The target is a LytTR family transcriptional regulator from Bacillota.

Target sequence: MKLQLLEKKDLVEPEIDIRYSSMTQPLNRIVQYIRQQEYLIQGIFEKKLYQIPLNEVLYFETVDKKTFMYTQHKIFECKKTLSAIEQDLIRSNVVRISKTALLNISCLVCVKPYPNHRLLAELNNEENLIVSRKYIPILRDTIRSGYYE

Starting binder: NAALESIRMQFRLFVHRNVKEGYLPKEVYEDLKRREASAEAMEEVVERMKGKMKGFGRRMQNLLDELRAVERRLQ

In silico complex, binder last:
């Protein structure tokens, strides 16, 4: 894979050009990561509405029948259900890891065994999330397609 | 006040996480909810978490300090 970086100071925004003969899984992972920069998720913080880039989102969780979106520094409330968010993000690196949580695997550092046939997912903000047994195959499949190896 | 409610909500969410991870009993979270994360209830949780999860304990202390600061300004 050949990479060129060209600085052009007159650009309003960065440009990315990808030339390929056929799509490969490693290249598709790069394309999907770039596309995530364009996703904006609505979140409420201190009663104000914000548009949050998906790349800033670590995970979503339902607590007491409300849906929360966790970023590095702030927690936002989402008006959409966890299932609606999952559906909206079905072609992204966001995957369900339990009945109450969706994980953005872009923030995943590692996974470790956890009692009762579960996994402990360590995130880049040092938080840990429990991956329920039912969702382990889905997480593994997403990791294979989402990580460059 | 929106700032107070946000601080209380964040604190409840951190406590909820600690219960799920096994560092706090479920009763601690349920009591915190019932007392609507009052400063007194938050302080009891911070005291209980001392020395257990230093990063999360510091975050909880910071939220308590913020709550008290906002409450003082509203007085």

All structures and binding effects described here are model predictions, not experimental findings.

## K20R and Y29F

In the starting binder, our template, K20 on helix 1 forms a salt bridge with target E61, and Y29 on helix 2 hydrogen-bonds to target D64. Would K20R with Y29F be expected to raise or lower binding? Lower it, most likely.

R20 keeps the bridge, but F29 lacks the hydroxyl that bonded to D64. Binder K33 also loses its bridge to D64, and binder A2 leaves target K47. Loosening around D64 is a plausible cause, though neither mutation is tested alone.

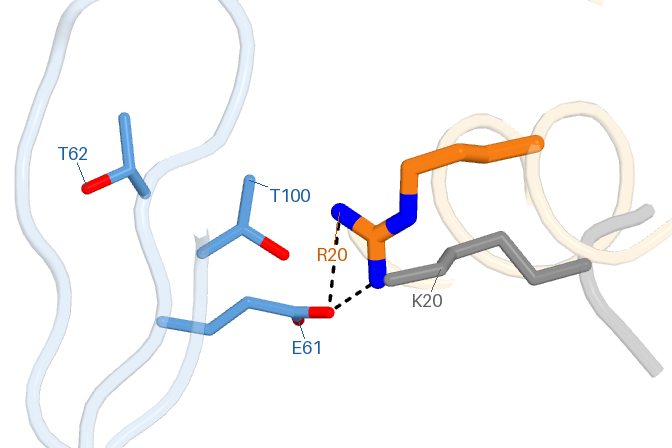
K20R near target E61, T62 and T100, with the old side chain gray, the new one orange and target residues blue. Dashes in these pictures mark polar contacts in a single prediction; the description keeps to bonds found in a majority of the models.

## M9R

M9, on the binder's first helix, rests against target F68. Is the binder with M9R predicted to be weaker or stronger? Much weaker.

The model finds no reliable placement for this variant. Methionine offers the aromatic ring a flexible, nonpolar partner, and a charged group is probably costly to bury there.

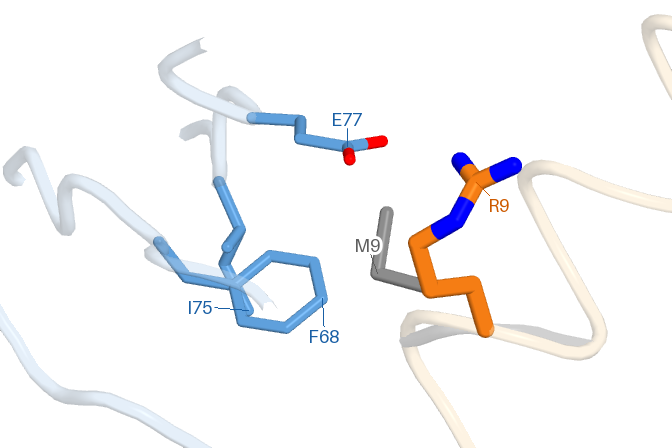
M9R, overlaid on the template's pose, with target F68, I75 and E77.

## A2S and K20T

Near the binder's N-terminus, A2 lies against target E46 and K47, while K20 pairs with target E61. How do A2S and K20T alter predicted recognition of the target? Recognition worsens.

S2 only grazes E46, and T20 makes no lasting contact. Threonine is short, uncharged and less suited to a helix, so it may be responsible, but serine could share the cost.

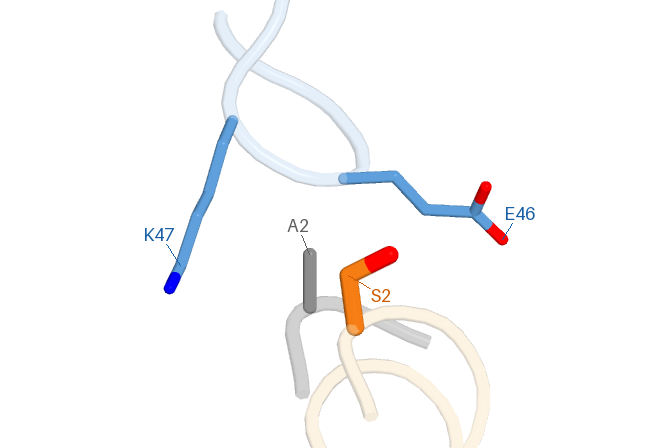
A2S beside target E46 and K47.

## R17M

Binder R17, on helix 1, lies against target Y59, hydrogen-bonds to it and forms a salt bridge with target E61. Should we expect R17M to make a better or a worse binder? A far worse one.

The variant has no dependable docked position. Methionine retains much of arginine's length but cannot supply its charge or hydrogen bonding, which suggests that the polar tip matters.

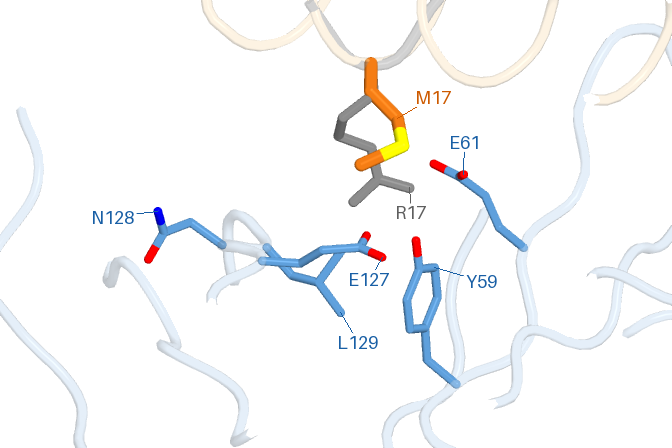
R17M, overlaid on the template's pose, with target Y59, E61 and E127.

## A2H

A2H puts a ring where the binder's small alanine meets target E46 and K47. What does it do to predicted affinity? It leaves it about the same, and the template stands.

H2 touches the same residues. The end of the helix seems to have room for a larger side chain without rewarding it.

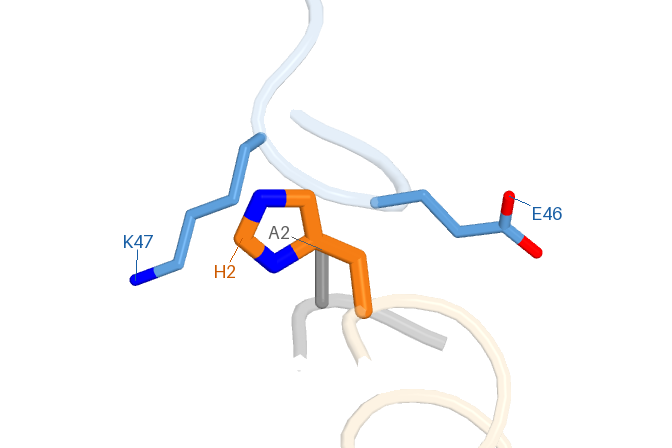
A2H beside target E46 and K47.

## Q10M and H16Y

On binder helix 1, Q10 just brushes target F45 and I75, and H16 sits against target V63. Would Q10M with H16Y be expected to raise or lower binding? Neither; binding likely stays much as it is, and the template is kept.

M10 settles against F45 and I75, and Y16 remains on V63. Binder S6 also gains contact with F45 and a hydrogen bond to the backbone of target E46. The contacts do not explain why these additions bring no benefit.

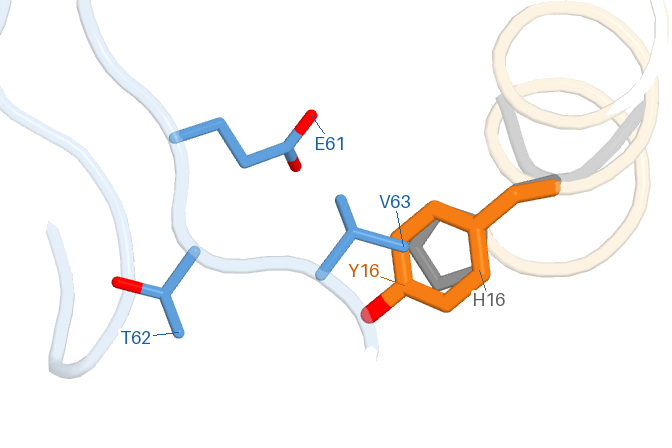
H16Y with target E61, T62 and V63.

## A2Y and R17I

Binder A2 contacts target E46 and K47, and binder R17 engages target Y59 and E61. Weaker or stronger in the model: the binder with A2Y and R17I? Weaker, by a wide margin.

No convincing complex emerges. Isoleucine, like methionine, cannot pair with E61, and position 2 has already tolerated a ring. That points toward R17I, without clearing the tyrosine.

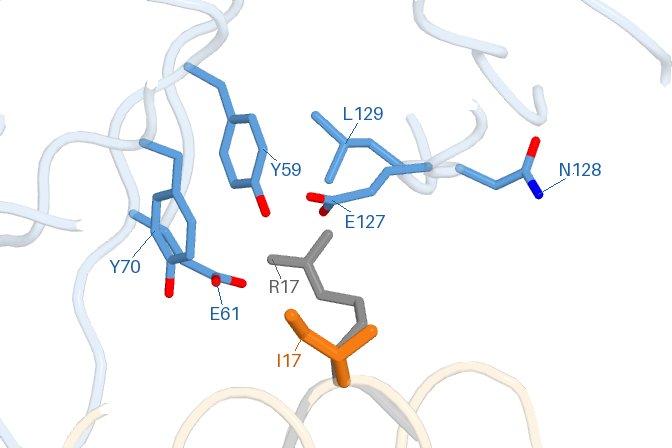
R17I, overlaid on the template's pose, with target Y59, E61 and Y70.

## E21Q and M53S

E21, on binder helix 1, only skims target Y114 and N128, while M53, in a binder loop, has no regular target contact. How do E21Q and M53S change modelled recognition? Recognition improves, and this variant becomes the template.

Q21 makes a backbone hydrogen bond to Y114, bonds to the backbone of N128 and lies against target I130. S53 stays clear of the target. An amide can donate hydrogen bonds where a carboxylate cannot, and it may sit more easily near the target's acidic E126 and E127. Still, the serine may contribute.

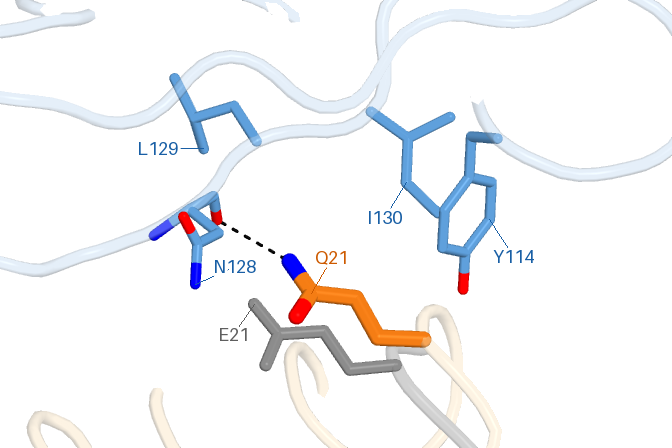
E21Q with target Y114, N128, L129 and I130.

## E5Q

Early in binder helix 1, E5 forms a salt bridge with target K47. Is the binder with E5Q predicted to be better or worse? Neither; it stays comparable, and we keep E5.

Q5 hardly reaches K47. Binder R17 also loses a bridge it has in this template, to target E127, and binder Y29 no longer rests on target D64. The K47 pairing may be worth little because water competes for it at the interface's edge.

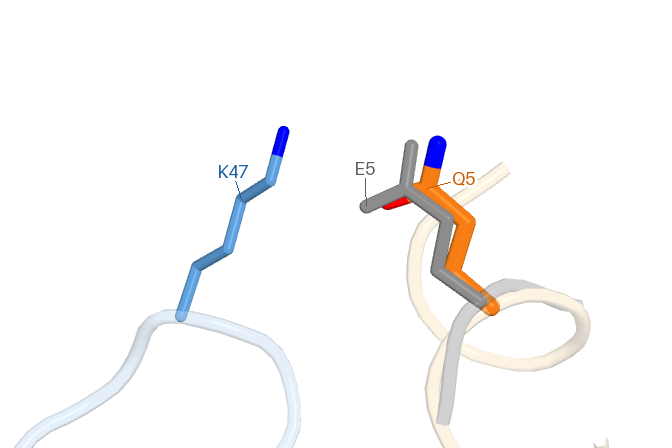
E5Q beside target K47.

## L13E and R17Y

Binder L13 nestles among target V63, F68 and I75. One turn along, R17 contacts target Y59 and bridges to E61 and E127. What do L13E and R17Y do to predicted affinity? They lower it sharply.

The model cannot settle on a binding mode. Glutamate brings charge into a hydrophobic patch, and tyrosine removes the charge that complements the nearby acids. Either could be enough.

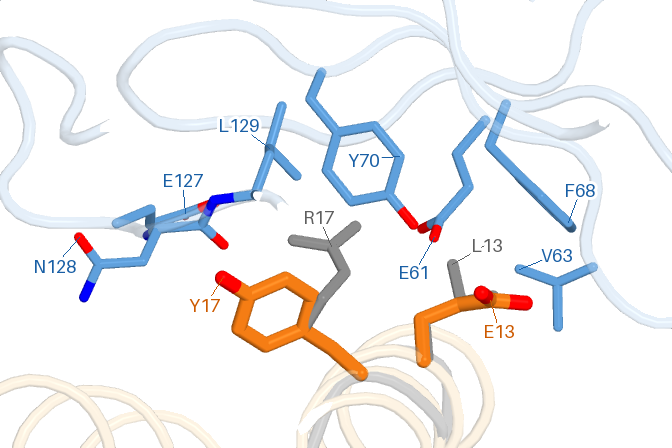
R17Y and L13E, overlaid on the template's pose, with target E61, V63, F68 and E127.

## Q10F and K54R

Binder Q10 now rests on target I75, and K54, on helix 4, has no consistent partner on the target. Would Q10F with K54R be expected to raise or lower binding? Lower it, most likely.

F10 contacts target F45 as well as I75, R54 finds no partner, and binder R58 gains a salt bridge to target E126. These contacts do not account for the decline, though a rigid ring may fit position 10 less comfortably than a flexible chain.

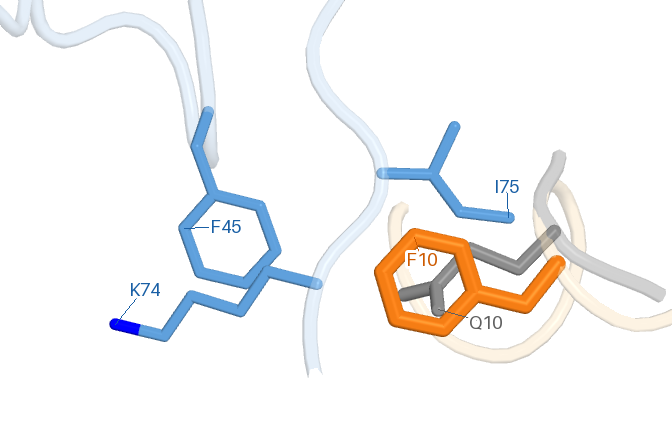
Q10F with target F45, K74 and I75.

## R17F

R17F places a phenyl ring where the binder's arginine holds target Y59, E61 and E127. Is the predicted binding weaker or stronger? Weaker.

This variant does dock, with F17 against target Y59, E61 and L129. But the arginine's hydrogen bond and salt bridges are gone, as is a hydrogen bond from binder K20 to target T100. Packing apparently makes up only part of what the charged group provides.

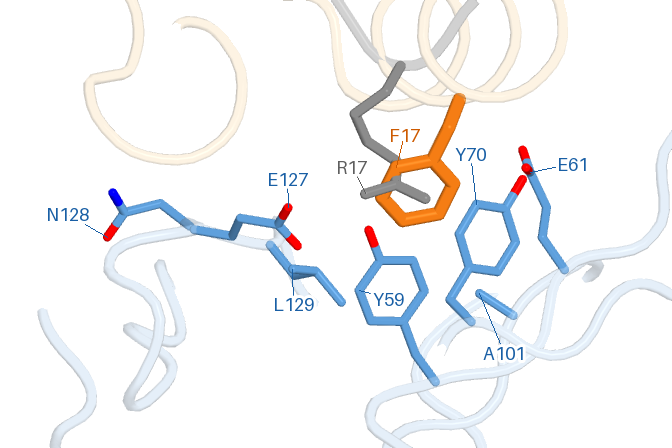
R17F with target Y59, E61, E127 and L129.

## E36G and R48A

Neither E36, in a binder loop, nor R48, on helix 3, is in steady touch with the target. How do E36G and R48A alter predicted recognition? Recognition improves, and both mutations join the template.

The new residues are no more involved, but contacts shift elsewhere. Binder F14 meets target Y70, F56 meets target N128, and R58 bridges to target E126. Meanwhile binder A2, R17 and K20 let go of target E46, E127 and T100, respectively. Glycine may ease the turn and alanine may steady the helix, but any such effect is indirect and the two cannot be separated.

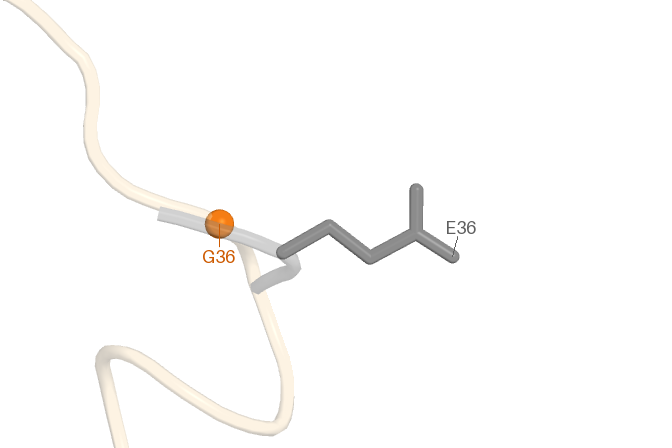
E36G, with no target residue close enough to be drawn.

## Q21E and L67F

Binder Q21 hydrogen-bonds with target Y114 and N128 and leans on I130, while L67, on helix 4, has no lasting target contact. Would you expect Q21E with L67F to give a better or a worse binder? A worse one, by prediction.

E21 keeps Y114 and I130 but loses the bond to the N128 backbone, and F67 stays off the interface. Binder R17 leaves target Y59, while K20 gains target E61 and T100. This again suggests a preference for the amide at 21, although F67 could disturb the binder's own packing.

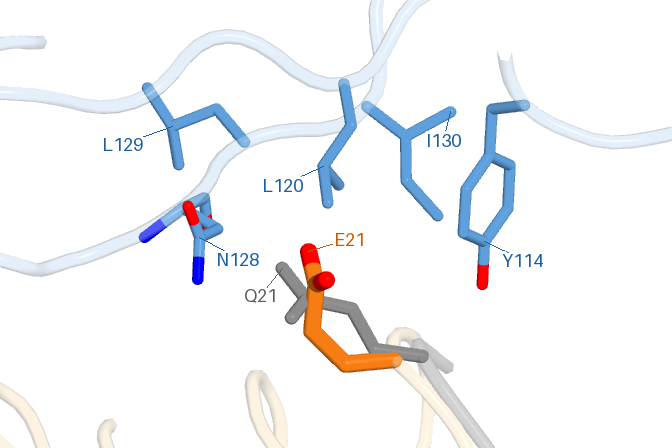
Q21E with target Y114, N128 and I130.

## L13M and K54Y

Binder L13 fills the patch formed by target V63, F68 and I75, and binder K54 now lightly touches target E126. What do L13M and K54Y do to computed affinity? They lower it greatly.

No trustworthy arrangement is found. Methionine is still hydrophobic, so perhaps the patch needs leucine's branched shape, or perhaps tyrosine is unwelcome near E126. This pair cannot tell us which.

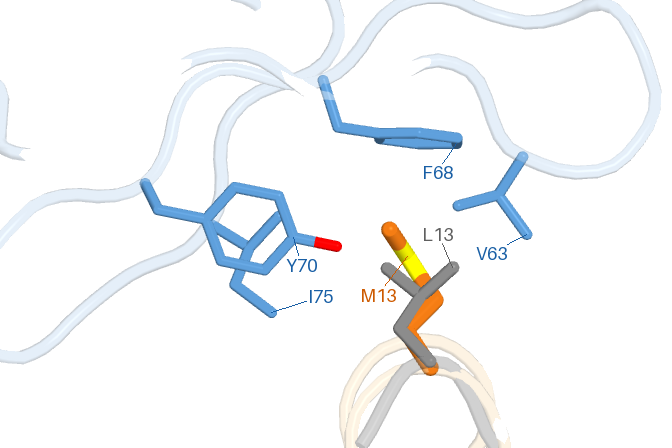
L13M with target V63, F68, Y70 and I75.

## F14L

On binder helix 1, F14 lies against target Y70 and I75. Would F14L be expected to raise or lower binding? Raise it, most likely, and it enters the template.

L14 keeps I75 and gives up Y70. Binder K20 gains a salt bridge to target E61 and a hydrogen bond to T100, and binder Q21 adds a hydrogen bond to target N128, while R17 leaves target Y59. The smaller side chain may let the helix seat itself better.

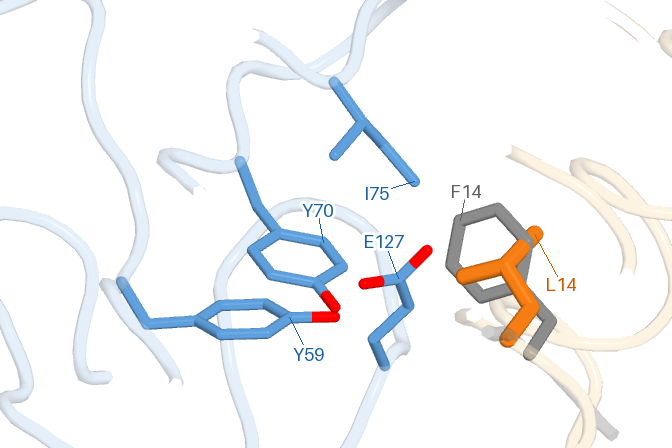
F14L with target Y59, Y70 and I75.

## Q10H and R17E

Binder Q10 now contacts target F45 and I75 and hydrogen-bonds to the I75 backbone. Binder R17 bridges to target E61 and rests on L129. Weaker or stronger, as modelled: the binder with Q10H and R17E? Weaker.

H10 preserves the glutamine's contacts. E17 still reaches L129 but puts a negative charge next to E61, making repulsion the likelier cause. Binder L14 also slips off I75, and Q21 trades a hydrogen bond to N128 for simple contact.

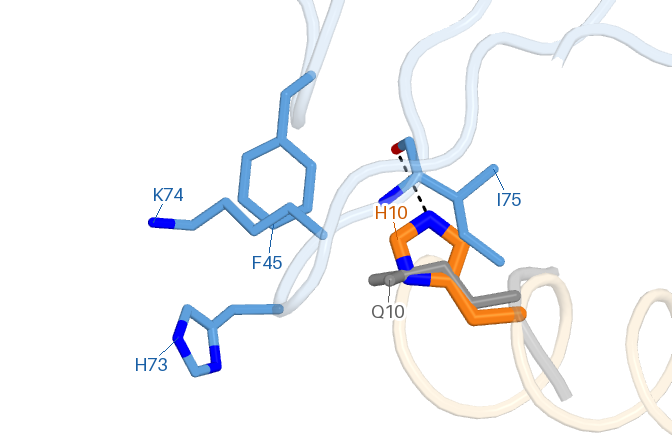
Q10H with target F45, H73, K74 and I75.

## What the target wants

The best design carries F14L, E21Q, E36G, R48A and M53S. It is predicted to bind far better than the starting binder, with a confidently modelled interface.

Final binder: NAALESIRMQFRLLVHRNVKQGYLPKEVYEDLKRRGASAEAMEEVVEAMKGKSKGFGRRMQNLLDELRAVERRLQ

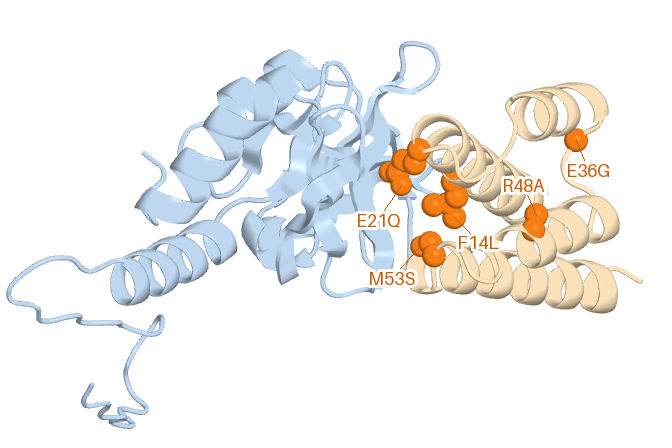
The final complex, with the target pale blue, the binder pale orange and side chains that differ from the start as orange spheres.

The predictions favor a first helix that lays nonpolar M9, L13 and L14 across the target's V63, F68 and I75, with H16 alongside on V63. Leucine is preferred to phenylalanine at 14, and leucine is the safest choice at 13. Further along, they favor positive R17 and K20 facing target E61, and neutral Q21 hydrogen-bonding to target Y114 and N128.

Around this core, binder Q10 bonds to the target's I75 backbone, and Y29 and K33 hold target D64. Helix 4 meets the target's acidic E126 and E127 with K54, F56, R58 and R59, although none of these is tested alone.

The predictions argue against charge in the hydrophobic patch, against losing the Y29 hydroxyl, and against replacing R17, since every variant that does so fares worse. Positions 2 and 5 appear more forgiving, and extra contacts alone do not promise better predicted binding.